# Designing an antibody Fv against a bacterial HIT domain-containing protein

Target sequence: MAIRDDCIFCKIANHQIESDYVYEDELVCAFRDMSPQAPTHVLVVPKSHHEDILDGVDEATLAALAHAVGEVARAEGIDKTGFRVITNTGDDAGQTVHHLHLHVLGGESLGEGLIARS

Starting Fv: VH: EVKLVESGGGLVQPGGSLRLSCATSGFTSKTYLMAWVRQPPGKALEWLAFIRYTIPIVTTDYSASVKGRFTISRDNSQSILYLQMNTLRAEDSATYYCARREPGPGLLYYWGQGTLVTVSA VL: QVLMTQTPLSLPVSLGDQASISCRSSQSLQYDEIFSLLEWYLQKPGQSPKLLIYKASNRASGVPDRFSGSGSGTDFTLKISRVEAEDLGVYYCFQGFYRPLTFGGGTKLEIK

This is the structural model for those sequences.
Amino acid sequence: MAIRDDCIFCKIANHQIESDYVYEDELVCAFRDMSPQAPTHVLVVPKSHHEDILDGVDEATLAALAHAVGEVARAEGIDKTGFRVITNTGDDAGQTVHHLHLHVLGGESLGEGLIARS
Amino acid sequence: EVKLVESGGGLVQPGGSLRLSCATSGFTSKTYLMAWVRQPPGKALEWLAFIRYTIPIVTTDYSASVKGRFTISRDNSQSILYLQMNTLRAEDSATYYCARREPGPGLLYYWGQGTLVTVSA
Amino acid sequence: QVLMTQTPLSLPVSLGDQASISCRSSQSLQYDEIFSLLEWYLQKPGQSPKLLIYKASNRASGVPDRFSGSGSGTDFTLKISRVEAEDLGVYYCFQGFYRPLTFGGGTKLEIK
Repeated sequence: MAIRDDCIFCKIANHQIESDYVYEDELVCAFRDMSPQAPTHVLVVPKSHHEDILDGVDEATLAALAHAVGEVARAEGIDKTGFRVITNTGDDAGQTVHHLHLHVLGGESLGEGLIARS
Repeated sequence: EVKLVESGGGLVQPGGSLRLSCATSGFTSKTYLMAWVRQPPGKALEWLAFIRYTIPIVTTDYSASVKGRFTISRDNSQSILYLQMNTLRAEDSATYYCARREPGPGLLYYWGQGTLVTVSA
Repeated sequence: QVLMTQTPLSLPVSLGDQASISCRSSQSLQYDEIFSLLEWYLQKPGQSPKLLIYKASNRASGVPDRFSGSGSGTDFTLKISRVEAEDLGVYYCFQGFYRPLTFGGGTKLEIK
């Protein structure tokens, strides 16, 4: 399992620092975003370090990430009302933490627009 | 609306045991991180333990000063947080607070009023 | 263990004064490039602690704007622009970032 000492999400997923955990299994960890953009804003991450979705993520880990999204949605009460899953790669997508993470957003109407315009 | 009330404090001899309770209302205690913090008379606050539910497991952690002697637990059917204190020492004399996290702001956002434990021969 | 060192231990003031309290952590509390996970609590005489500041500079709900937190990494400051009688008590910095969770030693704000 690849763990990086300079990665904040590695530290969270491996319990080196505290977070508001929602779900955890052998491969993945889910915790609340520190600056939530919706009533539910949970991050789902692999425990092994992968920079993004392109970084050699095996099938078992991808399946575990998807399973965790479902568990988070049920625990947060957004499974019936709806939620959005987003992962960002690179500067154009605004990636600030270079550890693969899936945003789970819900608890309010998100609308059909996929791109926020300022 | 969120309310935390500690009870079960009192006078106990060194080596004795005591169980503190924290009655909770206005929320489901299962879904929030909860903690015990103590304060000896005239001294600083000291975090002791926390408990949280991370699907599918319950996770606990303890300060070194109480690990192995104290056990944090809860009874969600009765909305009660517990602290079982064994092998009590004079330095465990303190006011004991329960506290709860609020998602977003601070880790110890809601506090009870405290219950006093005095360990004396 | 992360050591949290507060100075001064006692801060006598007159009402209306500006007060400044320092907190230093033995390890960086920096979460990202934007904020640090440092909290400030006030415990008034005979009361339970109450959260004042989180993420080093964010005021908790209901906290007057005369309270301001600043700093990052390992060095943090709480300022009170005009001390009022209700501000008296003991101030604690706190980190819940690394295990074990640790408080500073406290700073007693009192009338001289």

The site on this HIT domain-containing protein centers on the Q16–Y21 loop and the V22–E24 strand that follows it. Nearby lie the helical residues I8, I12, E71 and A75, and another loop bearing M34 and S35. The heavy chain meets the strand and the acidic E18 and D20, while the light chain covers I8, I12, I17 and M34 and also reaches E18.

Antibody residues are labeled heavy or light and numbered sequentially along each chain, without an antibody numbering scheme. Each candidate is compared with the parent sequence, meaning the best design up to that point. All structures and binding effects here are computed, and none has been tested experimentally.

## CDR-L3 and the I17–E18 segment

Light Y98T leaves computed binding about the same, and the parent sequence is kept. The tyrosine rests against target I17, whereas the shorter threonine only grazes Q16. Heavy R52 and R101 gain hydrogen bonds to target H15 and the S19 backbone, respectively. Either these offset the loss, or the ring contributes little.

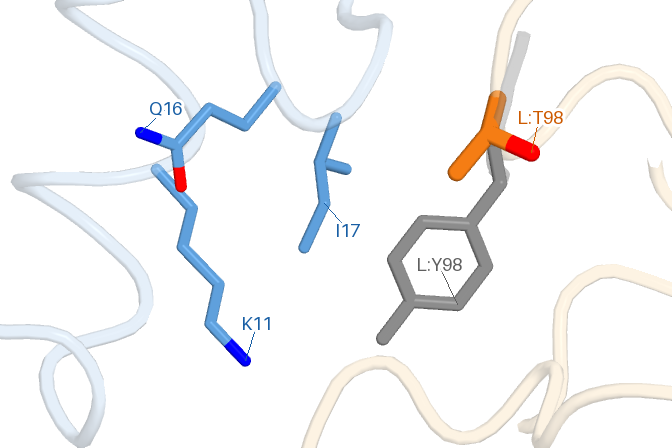
Light Y98T near target K11, Q16 and I17, with the old side chain in gray, the new one in orange and target residues in blue. The close-ups each come from a single predicted structure, whose polar contacts are dashed; a bond that most other predictions lack is treated as absent in the text.

Light G96K is predicted to impair binding and is dropped. Lysine, like the glycine before it, makes only marginal contact with target E18 and forms no salt bridge. The heavy-chain hydrogen bonds seen with Y98T appear again and light R99 leans on target H15, so the contacts do not explain the decline. A long, charged side chain may be hard to accommodate at this point in the loop.

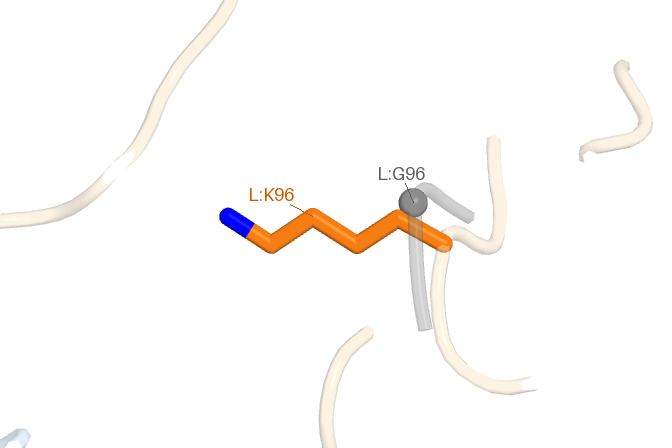
Light G96K, with no target residue near enough to be drawn.

Light F97M is predicted to improve binding and becomes part of the parent sequence. Both residues lie against target I17 and make a backbone-to-backbone hydrogen bond with E18. Light R99 also gains a hydrogen bond to the target H15 backbone. Since position 97 keeps the same partners, the gain may come from fit: a nonaromatic hydrophobic chain could settle against the branched isoleucine more easily than a rigid ring.

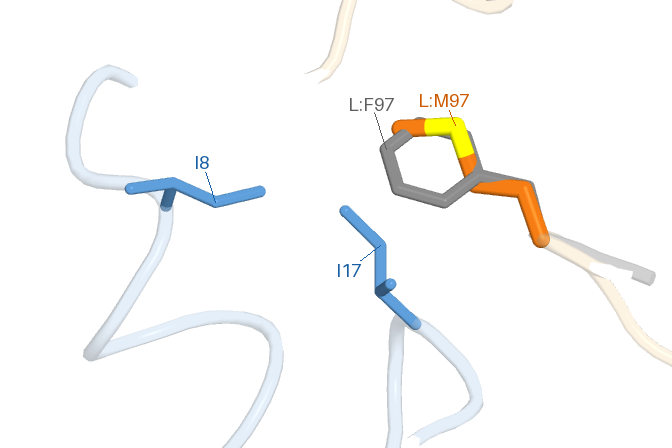
Light F97M with target I8 and I17.

## CDR-L1 at M34 and CDR-H2 along the strand

With light L37V, computed binding is essentially unchanged, so leucine stays. Valine still reaches target M34, suggesting that a slightly smaller aliphatic group serves just as well. Elsewhere, heavy R52 gains a hydrogen bond to the target S19 backbone, and light R99 loses its bond to the H15 backbone.

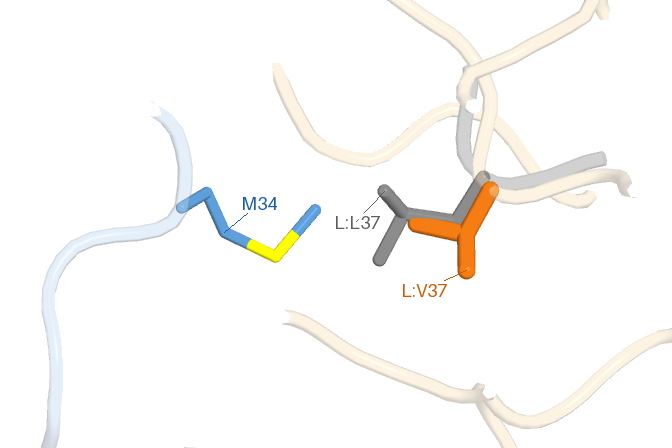
Light L37V beside target M34.

The calculation is indifferent to heavy I55M, which is not carried forward. Methionine keeps the backbone hydrogen bonds to target V22 and E24 and the packing against Y23, while trading contact with A75 for E71. Main-chain pairing along a strand can survive a change of side chain, which may be why either hydrophobic residue serves.

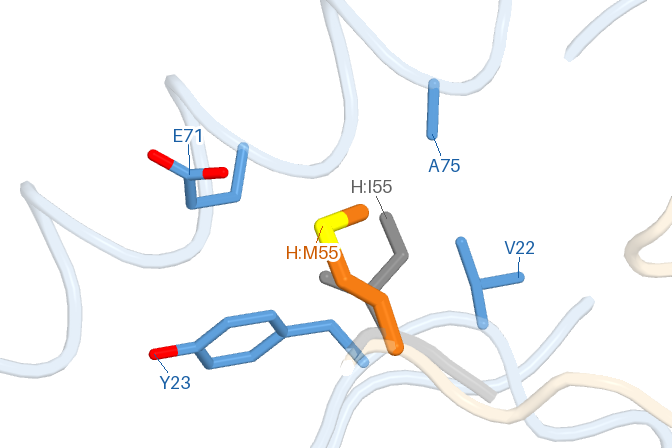
Heavy I55M among target V22, Y23, E71 and A75.

## The light-chain loops and CDR-H1

Light M97L has no clear effect on predicted binding, and methionine remains. Leucine preserves both the packing on target I17 and the backbone bond to E18. Heavy P103 comes to rest on target D20, while the bond from light R99 to the H15 backbone disappears. A medium-sized aliphatic side chain seems sufficient here, with no special need for sulfur.

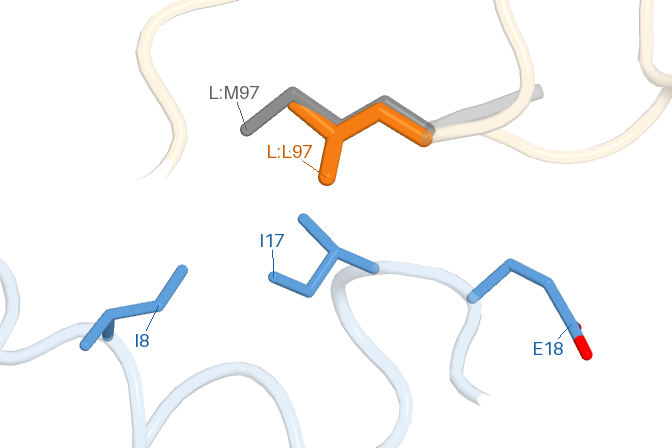
Light M97L with target I8, I17 and E18.

Heavy K30F is neutral in the calculation and is set aside. The lysine only brushes target A75, and the phenylalanine finds no lasting partner; light R99 again loses its H15 backbone bond. Added hydrophobic surface probably offers little where it has nothing to cover.

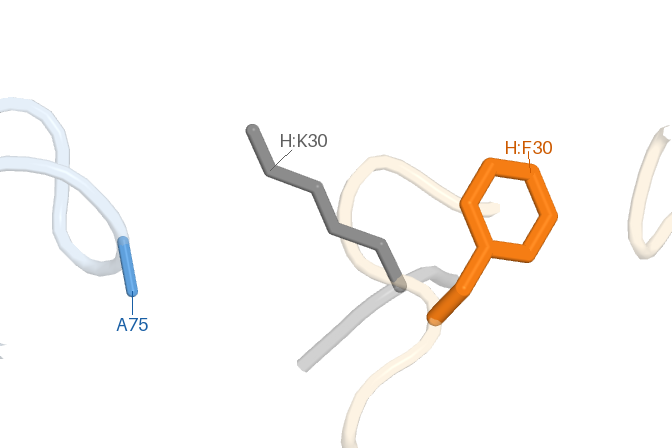
Heavy K30F near target A75.

Computed binding holds level with light G96S, so the parent sequence keeps glycine. Serine likewise stays at the fringe of target E18. Heavy R52 bonds to the target S19 backbone and heavy I55 reaches E71, while light R99 lets go of the H15 backbone. Taken with G96K, this suggests that the position accepts a small side chain more readily than a long, charged one.

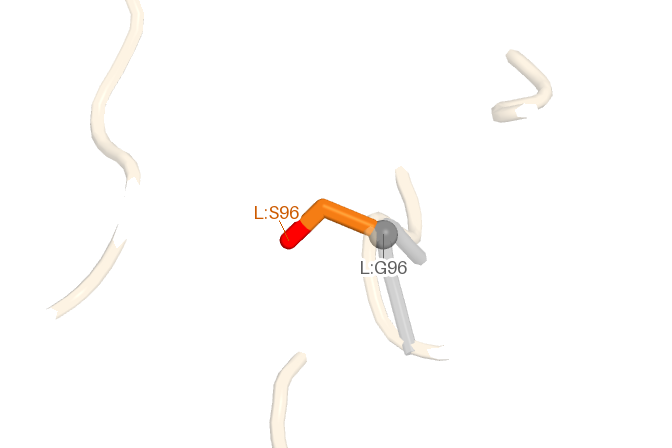
Light G96S, shown without target residues because none lies close enough.

Light L37F is disfavored by the calculation and is discarded. The ring contacts target M34, as leucine does. Light R99 loses its H15 backbone bond, but that also happens in neutral candidates and is an unlikely cause. Because valine is tolerated and phenylalanine is not, the space beside M34 may be too tight for an aromatic ring.

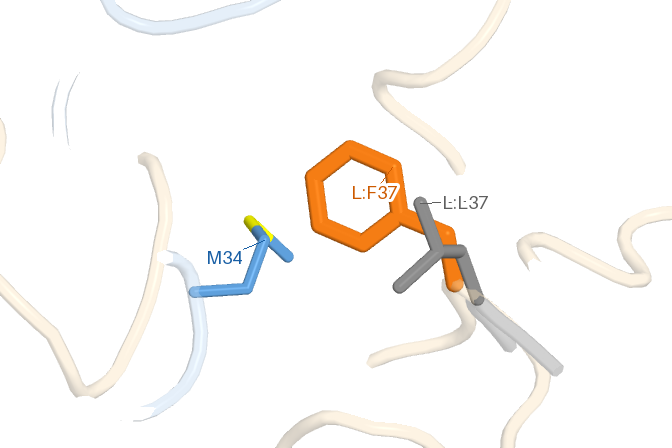
Light L37F against target M34.

## Side chains around E18

Light R99I is predicted to boost binding and joins F97M in the parent sequence. Arginine forms a salt bridge with target E18 and a hydrogen bond to the H15 backbone; isoleucine gives up both and only skims E18. The contacts alone do not account for the gain. One possibility is that, with heavy R52 already paired to E18, another arginine costs more in lost water and flexibility than it returns.

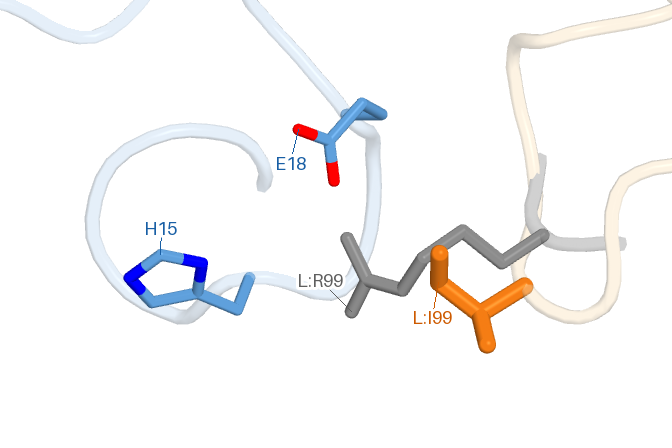
Light R99I with target H15 and E18.

Computed binding goes down sharply with heavy R52Y, and arginine is retained. Tyrosine still lies against target Y21 and adds a hydrogen bond to H15, while light I99 moves onto E18, but the salt bridge to E18 is gone. In this parent sequence, which already lacks light R99, that leaves the glutamate without a charged partner. An enclosed, uncompensated charge is a plausible reason for the large penalty.

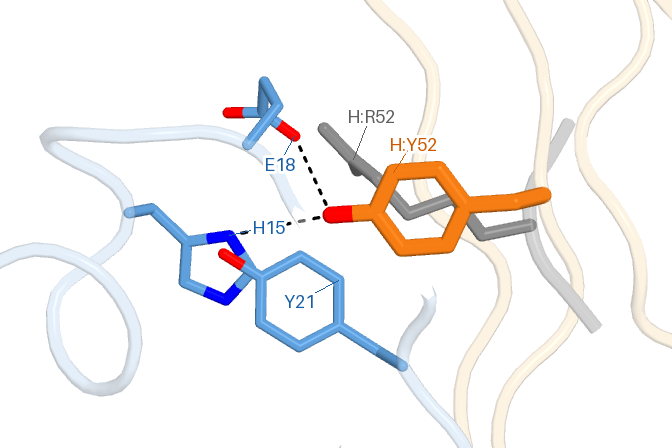
Heavy R52Y with target H15, E18 and Y21.

Heavy L33K is predicted to diminish binding and is not adopted. Leucine makes only slight contact with target E18, whereas lysine forms salt bridges with E18 and D20 and a hydrogen bond to the S19 backbone. Heavy D61 and light I99 also gain contacts with target H15, and I99 bonds to the Q16 backbone.

However, heavy R101 leaves target D20, and light K55 loses both its packing on M34 and its hydrogen bond to that residue's backbone. The new charge pairs may shift the Fv at the expense of established contacts, and burying a lysine carries its own cost.

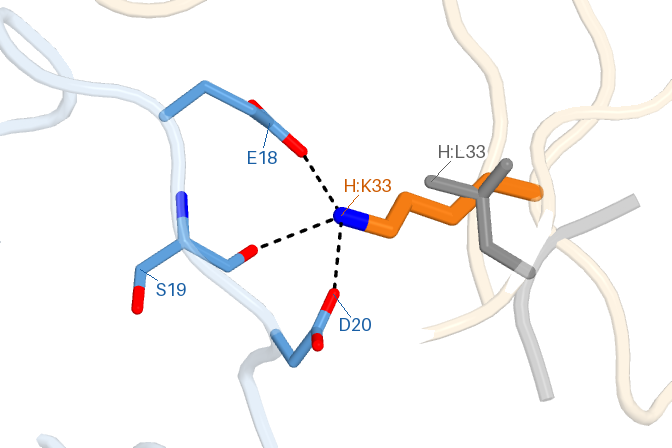
Heavy L33K facing target E18, S19 and D20.

## The M34 loop and the I17–E18 segment

Light F35N makes no appreciable difference to computed binding, so phenylalanine stays. Asparagine maintains contact with target M34 and adds a hydrogen bond to S35, while heavy T31 and I57 gain packing on target V22 and E24, respectively. These additions may balance the loss of the ring's hydrophobic surface.

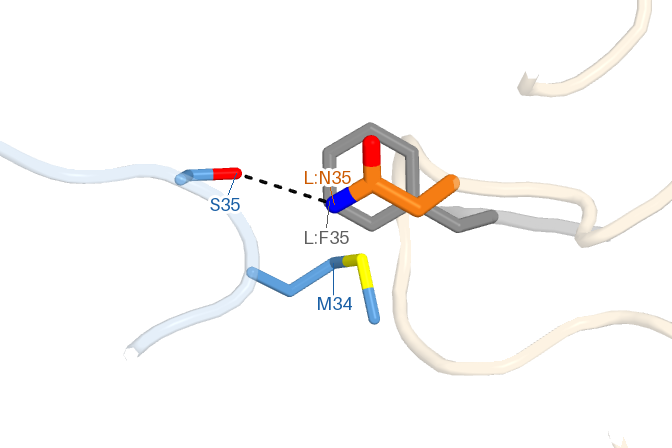
Light F35N next to target M34 and S35.

Light M97G is strongly disfavored by the calculation, and the parent sequence stands. The backbone hydrogen bond with target E18 survives, but glycine has no side chain to cover I17. Phenylalanine, methionine and leucine all provide that cover, so its loss is the likely cause, perhaps compounded by a more flexible loop.

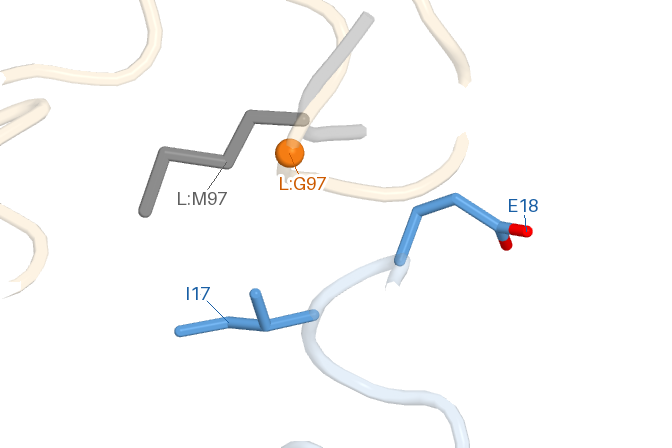
Light M97G with target I17 and E18.

Computed binding goes up with heavy F50V, which is carried forward. Phenylalanine presses against target E18, while valine makes no persistent contact with the target. Heavy T31 and I57 gain packing on V22 and E24, although the same contacts accompany the neutral F35N and cannot be the whole explanation. Removing a bulky nonpolar ring from beside the carboxylate may relieve crowding around its pairing with heavy R52.

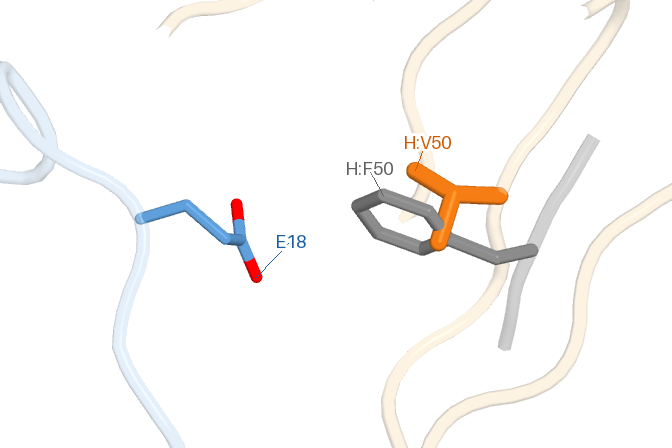
Heavy F50V near target E18.

## The resulting Fv

The best design overall is light F97M + light R99I + heavy F50V. Its predicted binding is far better than that of the starting Fv, and its interface is modeled with confidence.

Final Fv: VH: EVKLVESGGGLVQPGGSLRLSCATSGFTSKTYLMAWVRQPPGKALEWLAVIRYTIPIVTTDYSASVKGRFTISRDNSQSILYLQMNTLRAEDSATYYCARREPGPGLLYYWGQGTLVTVSA VL: QVLMTQTPLSLPVSLGDQASISCRSSQSLQYDEIFSLLEWYLQKPGQSPKLLIYKASNRASGVPDRFSGSGSGTDFTLKISRVEAEDLGVYYCFQGMYIPLTFGGGTKLEIK

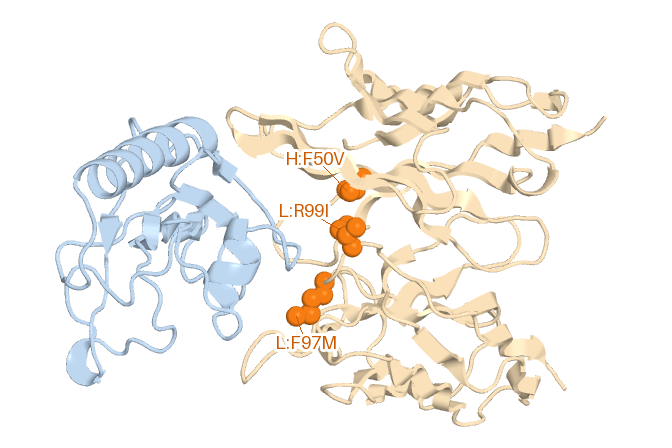
The whole final complex, with the target in pale blue, the Fv in pale orange and the side chains that differ from the start as orange spheres.

## What the target wants from a binder

The predictions favor a positive partner for target E18 at heavy 52, where arginine also packs on Y21, and a medium-sized hydrophobic side chain over target I17 at light 97, either methionine or leucine. Around E18, they prefer valine to phenylalanine at heavy 50 and isoleucine to arginine at light 99.

In the final model, heavy I55 pairs with the target V22 and E24 backbone, and heavy R101 forms a salt bridge with D20. Target M34 is surrounded by light Y31, F35, L37 and K55, with Y31 also covering I8 and I12. Leucine or valine suits light 37, and glycine or serine suits light 96. Heavy 30 and 55 and light 35 and 98 tolerate the replacements tried, without a predicted gain.

The calculation argues most strongly against removing the charge at heavy 52 or the side chain at light 97. It also disfavors phenylalanine at light 37 and lysine at light 96 or heavy 33, even where that lysine forms new salt bridges.